Biochemist: An arginine projects from a strand of our target, large ribosomal subunit protein uL6, amid loops carrying lysines.

The target: MSRVGKKLLEIPSDVTVTLNDNNTVAVKGPKGELTRTFHPDMEIKVEDNVLTVARPSDQKEHRALHGTTRSLLGNMVEGVSKGFERGLELVGVGYRASKSGNKLVLNVGYSHPVEIVPEEGIEIEVPSQTKVVVKGTDKERVGAIAANIRAVRSPEPYKGKGIRYEGEVVRRKEGKSAK

The starting minibinder: RRRYGDGTVSEEEFRRLWRELEDLLRNARGRPREEVRAEARRLAERRLGGSREMLEDVLTSVEATLNMIFEEDPEEELRMFREDMEEVLELMRQ

The two are predicted to dock like this:
Amino acid sequence: MSRVGKKLLEIPSDVTVTLNDNNTVAVKGPKGELTRTFHPDMEIKVEDNVLTVARPSDQKEHRALHGTTRSLLGNMVEGVSKGFERGLELVGVGYRASKSGNKLVLNVGYSHPVEIVPEEGIEIEVPSQTKVVVKGTDKERVGAIAANIRAVRSPEPYKGKGIRYEGEVVRRKEGKSAK
Amino acid sequence: RRRYGDGTVSEEEFRRLWRELEDLLRNARGRPREEVRAEARRLAERRLGGSREMLEDVLTSVEATLNMIFEEDPEEELRMFREDMEEVLELMRQ
């Protein structure tokens, strides 16, 4: 596989990348800072505002690690620069999202509210009682928190009541035996 | 598949239930939550009896309101309850 030019991540001017011992990379930008240690076989360099990853061989394992390492570094750069977010919506009469202080509060058909306290690096916004937006610098953490919110009351297949990702297509039961 | 409400509850009857539930919820502070919940269920079952989906939706909204009204701003919680009841009315008209 060619590696010239296109394995490259341009580092935005508002982002600083620091290479530390043990293949540990710190990425700092306007949205925050992320640190991660990568597989020691992957060679990570910063030259002329470009972040590159090289593999020691074309073996299957090294090709997989190379792709993963480059993807994760790209997410770190984007996360501290622009940030990541995931939107959710609540569907159903009486299904509500609100905030109490910094907590997300979900009323989705249980006899008690479900409270979710945002982790460090995560911000949860509630633009309306049916909309929730999870924001953060770490793409995986944003996705995990959004998935946890959805899992509180997953969409049911008939009327779609529940919590779904914004834009999610909920498969409805069809055919004549649907009731 | 049952249509929403199936025509067994008039809009006037629903608005009467809505008023009763809103008054109950407005005065919920100072009463045990379980007493308020039981009264709300009794009122809703009496007026919505055979309309299972409609009953479930109304009671879900009551529960959401009761979960929060003891701890939060009661006027905000009642506003959300009213929005839910408007949604029920809209569904009845379809």

Structural biologist: All structures and binding outcomes here are predictions from modelled complexes, not measurements. That arginine is Arg96, facing binder helices 3 and 4. Residues we cite from Val93 upward are the target's, lower numbers the binder's. Each round mutates the template, the best design so far.

Biochemist: With aspartate in place of Glu53 and methionine in place of Ala64, is affinity gained or lost?

Structural biologist: Much predicted affinity is lost. On helix 3, Glu53 paired with Lys159, and Ala64 nestled against Arg96 and Asn107. No reliable binding mode remains, perhaps because methionine is too bulky.

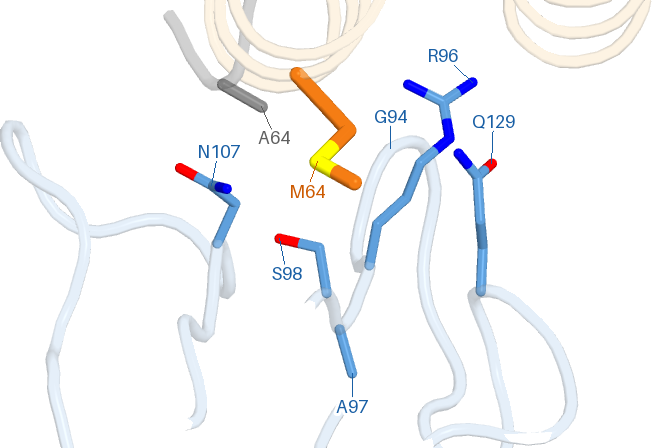
Methionine in place of Ala64 near Arg96 and Asn107, with the old side chain gray, the new orange and target residues blue. Throughout, dashed lines are the polar contacts of just the one model drawn; the discussion ignores those that don't recur across predictions.

Biochemist: How do glutamine in place of Thr65 and lysine in place of Arg82 affect the bound state?

Structural biologist: The modelled complex is greatly destabilised, its arrangement uncertain. Thr65 hydrogen-bonded to Arg96, whereas Arg82 had no lasting contact, so I suspect the longer glutamine fits poorly.

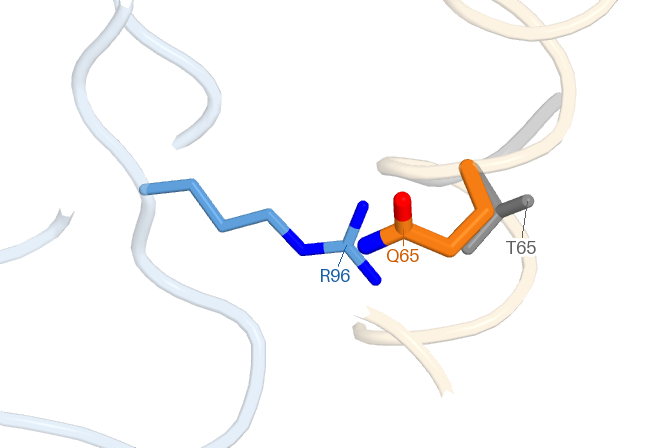
Glutamine in place of Thr65 beside Arg96, overlaid on the earlier pose.

Biochemist: Is alanine in place of Ser61, with glutamate in place of Met80, an improvement or a regression?

Structural biologist: A large predicted regression, without convincing docking. Ser61 hydrogen-bonded to Arg96; Met80, on helix 4, lay against Arg96 and Gln129. Losing the hydroxyl or adding charge there could be responsible.

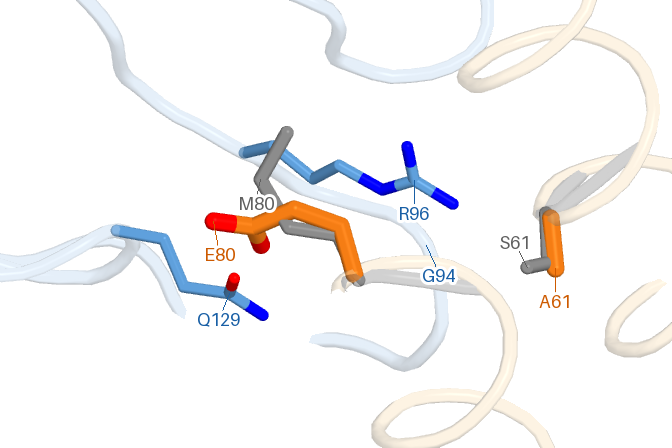
Glutamate in place of Met80 and alanine in place of Ser61, overlaid near Arg96 and Gln129.

Biochemist: Take histidine in place of Glu53, glutamate in place of Asp57, valine in place of Glu77 and leucine in place of Asp84. Better, worse or the same?

Structural biologist: Far worse in the prediction, with no clear placement. The original acids formed salt bridges to Lys159, Lys161 and Arg96, so removing negative charge probably suits this basic surface badly.

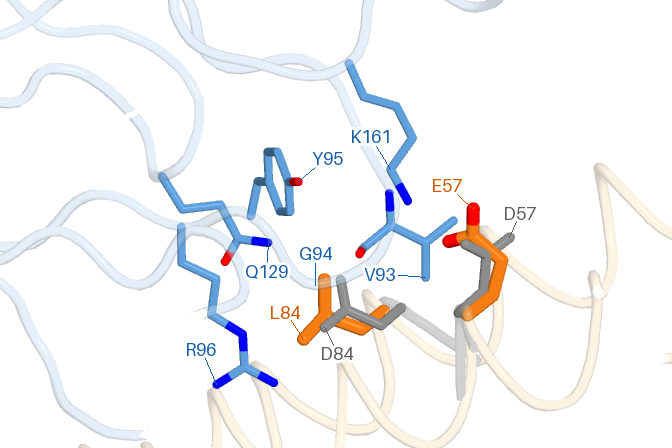
Leucine in place of Asp84 and glutamate in place of Asp57, overlaid near Arg96 and Lys161.

Biochemist: Do leucine in place of Ser61 and aspartate in place of Met80 strengthen binding?

Structural biologist: No, predicted binding weakens sharply, leaving no trustworthy complex. Again Arg96 loses a hydroxyl partner and a nonpolar neighbour together, so their contributions cannot be separated.

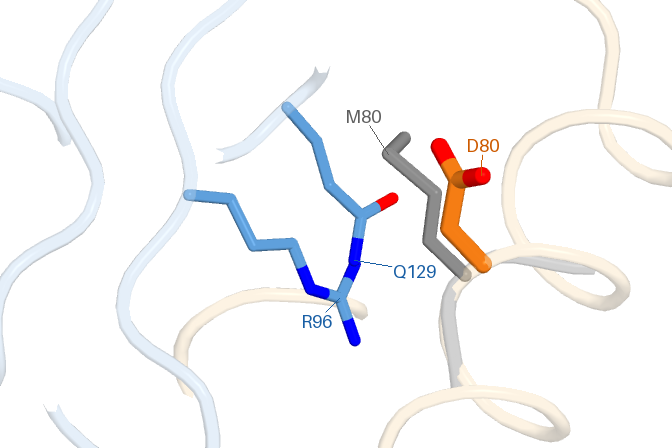
Aspartate in place of Met80, overlaid near Arg96 and Gln129.

Biochemist: With arginine in place of Glu63 and lysine in place of Glu87, does affinity rise or fall?

Structural biologist: Predicted affinity rises, and both mutations enter the template. Arg63 keeps glutamate's contact with Ser111 and adds a hydrogen bond to Gly109's backbone. Lys87 only grazes Val93, where glutamate packed. Asp84 gains a bond to Gly94's backbone, while Asn67 and Met68 lose some packing. Arginine's reach may help, though neither mutation is isolated.

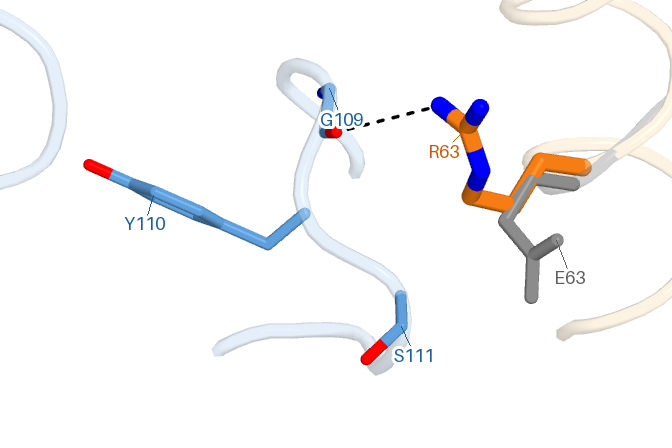
Arginine in place of Glu63 beside Gly109, Tyr110 and Ser111.

Biochemist: How does the complex respond to asparagine in place of Glu56, threonine in place of Ala64, methionine in place of Glu83 and phenylalanine in place of Asp84?

Structural biologist: It is severely destabilised in the model, with no settled orientation. Both glutamates were peripheral, but phenylalanine cannot reproduce Asp84's bonds to Arg96 and Gly94, and threonine may crowd Ala64's niche.

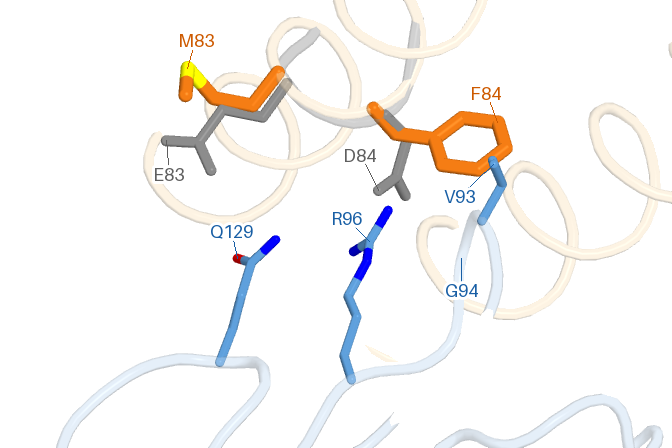
Phenylalanine in place of Asp84 and methionine in place of Glu83, overlaid near Arg96 and Gln129.

Biochemist: Is valine in place of Phe81, with phenylalanine in place of Leu91, an advance or a setback?

Structural biologist: A large predicted setback. Both helix 4 positions only skimmed the target. Now the binder shifts: Val81 meets Val93, Phe91 lies against the Pro157 to Gly160 stretch, and Glu53, Asp57 and Thr60 lose contacts. The new packing apparently fails to compensate.

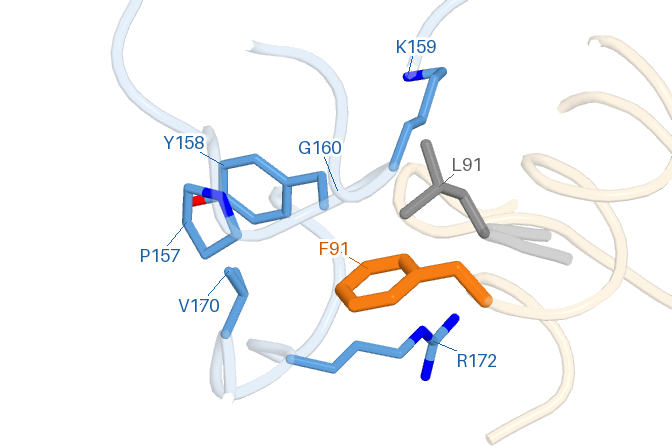
Phenylalanine in place of Leu91 near Tyr158 and Arg172, with the old binder superposed.

Biochemist: How does binding compare with lysine in place of Arg37, methionine in place of Glu72, serine in place of Glu83 and methionine in place of Leu91?

Structural biologist: About the same by prediction, so the template stays. These positions hardly touch the target before or after, which probably explains their tolerance.

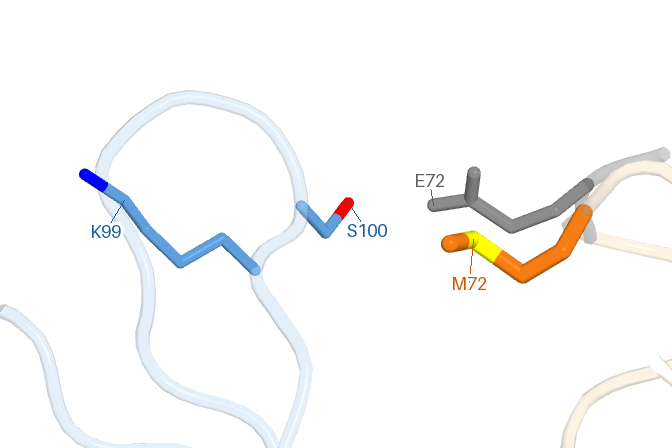
Methionine in place of Glu72 near Lys99 and Ser100.

Biochemist: Is binding stronger with serine in place of Glu53, glutamate in place of Arg63, isoleucine in place of Ala64 and valine in place of Met80?

Structural biologist: No, computed binding is far weaker, with no dependable fit. The side chains that bonded to Lys159 and Gly109 are gone, and branched replacements may pack awkwardly around Arg96.

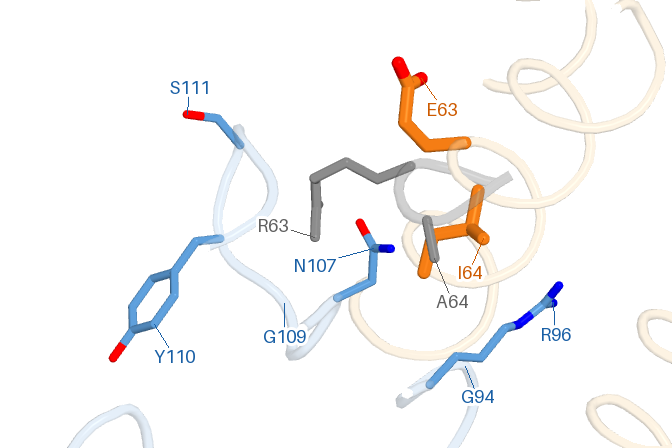
Isoleucine in place of Ala64 and glutamate in place of Arg63, near Arg96, Asn107 and Gly109.

Biochemist: Do aspartate in place of Glu53, arginine in place of Glu72, leucine in place of Pro74 and leucine in place of Met80 gain or lose affinity?

Structural biologist: They gain predicted affinity, and all join the template. Where Glu72 brushed Ser100, Arg72 reaches from its loop to hydrogen-bond with Ser98 and Lys99's backbone, a plausible source of the gain. Asp53 still touches Lys159 without the salt bridge, Leu80 keeps Arg96 but not Gln129, and position 74 stays off the interface. Asn67 and Met68 gain contacts; Ser61 loses its backbone bond. Aspartate's acceptance here points to methionine as the first round's problem.

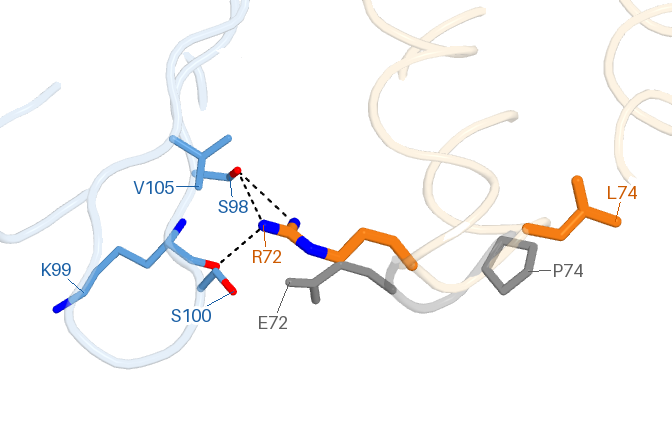
Arginine in place of Glu72 and leucine in place of Pro74, with Ser98 and Lys99.

Biochemist: What happens to the bound state with serine in place of Asp53, lysine in place of Asn67, glutamate in place of Arg72 and valine in place of Leu80?

Structural biologist: It is predicted to be much less stable. Asn67, on helix 3, bonded to Asn107 and Tyr110's backbone; lysine scarcely makes contact. Ser53 and Glu72 disengage, although Val80 still meets Arg96. Lost hydrogen bonds probably contribute.

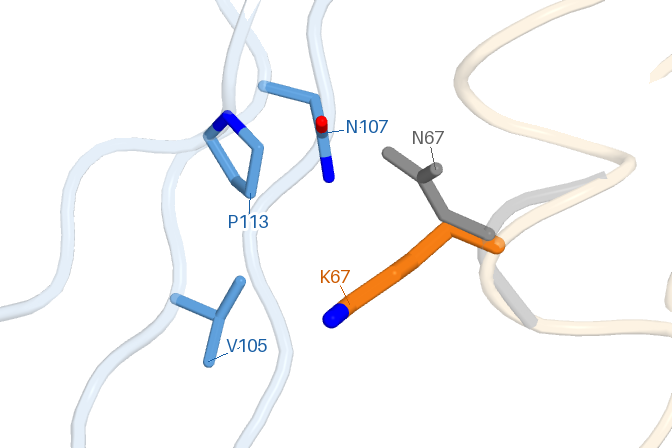
Lysine in place of Asn67 near Asn107 and Pro113, with the old binder superposed.

Biochemist: Consider tryptophan in place of Ser61, threonine in place of Asn67, arginine in place of Leu80 and asparagine in place of Asp84. Improvement or regression?

Structural biologist: A steep predicted regression, with no credible docking. Arg96 loses its serine and aspartate partners and gains a possibly repulsive neighbour, while threonine may be too short for Asn67's bonds.

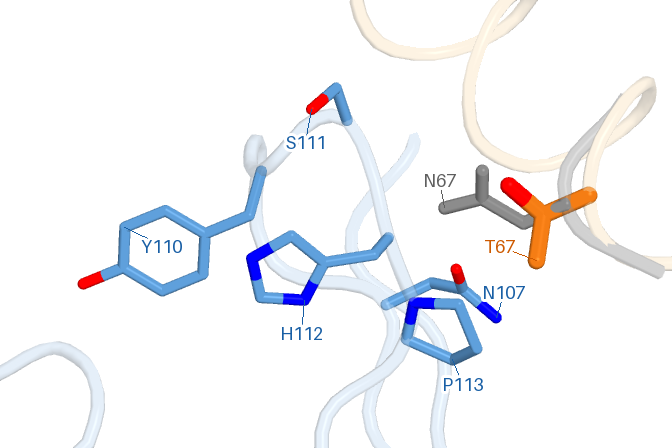
Threonine in place of Asn67, overlaid near Asn107 and Tyr110.

Biochemist: Are we better or worse off with glutamate in place of Asp53, alanine in place of Asn67, arginine in place of Met68 and glutamate in place of Arg72?

Structural biologist: Far worse, as modelled. Glu53 restores the Lys159 salt bridge, but Ala67 and Glu72 lose contact. Arg68 meets Gln129, abandoning methionine's seat on Val105, Asn107 and Pro113, which probably prefers a nonpolar occupant.

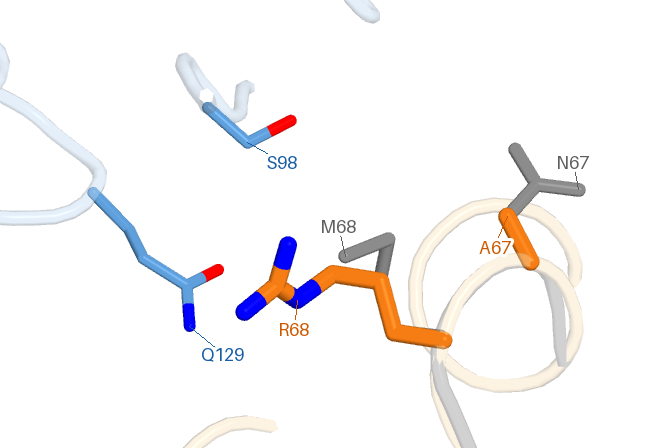
Arginine in place of Met68 and alanine in place of Asn67, with Ser98, Gln129 and the old binder superposed.

Biochemist: Do glutamate in place of Arg33, arginine in place of Glu77, glutamine in place of Phe81 and phenylalanine in place of Leu91 tighten binding?

Structural biologist: No, expected binding weakens greatly, and placement becomes uncertain. Glu77 formed a salt bridge with Arg96, while the others made little or no contact. Charge reversal may repel Arg96, though Phe91 also appeared in an earlier setback.

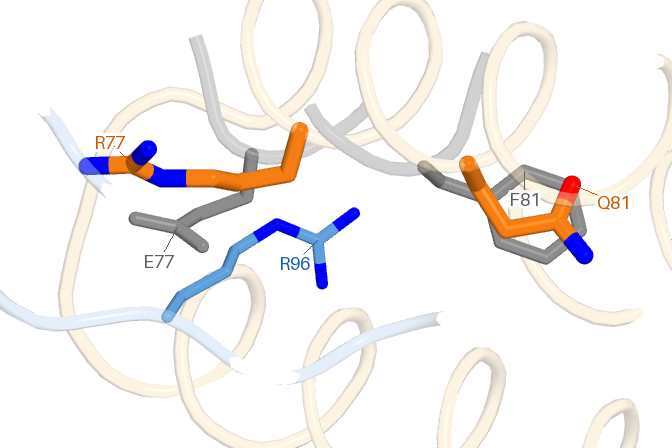
Arginine in place of Glu77 and glutamine in place of Phe81, near Arg96.

Biochemist: Which design comes out best?

Structural biologist: The one carrying Asp53, Arg63, Arg72, Leu74, Leu80 and Lys87, with a confidently modelled interface and far better predicted binding than the start.

Its sequence: RRRYGDGTVSEEEFRRLWRELEDLLRNARGRPREEVRAEARRLAERRLGGSRDMLEDVLTSVRATLNMIFERDLEEELRLFREDMEKVLELMRQ

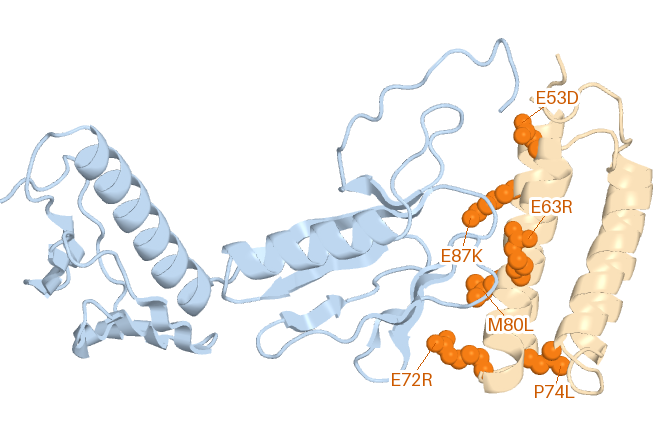
The final complex, target pale blue and binder pale orange, with changed side chains as orange spheres.

Biochemist: What does this target want from a binder?

Structural biologist: The predictions favor surrounding Arg96 with acids at binder positions 77 and 84, small hydroxyl residues at 61 and 65, alanine at 64, and leucine or methionine at 80. They favor keeping Asp57 for Lys161, Thr60 against Gly94 and Tyr95, Asn67 for Asn107 and Tyr110, and Met68 against Val105 and Pro113, with arginines at 63 and 72 reaching the target's backbone. Since mutations came in groups, these preferences are inferred, but they argue against bulk at 61 or 64, charge at 68 or 80, and removing the acids around Arg96.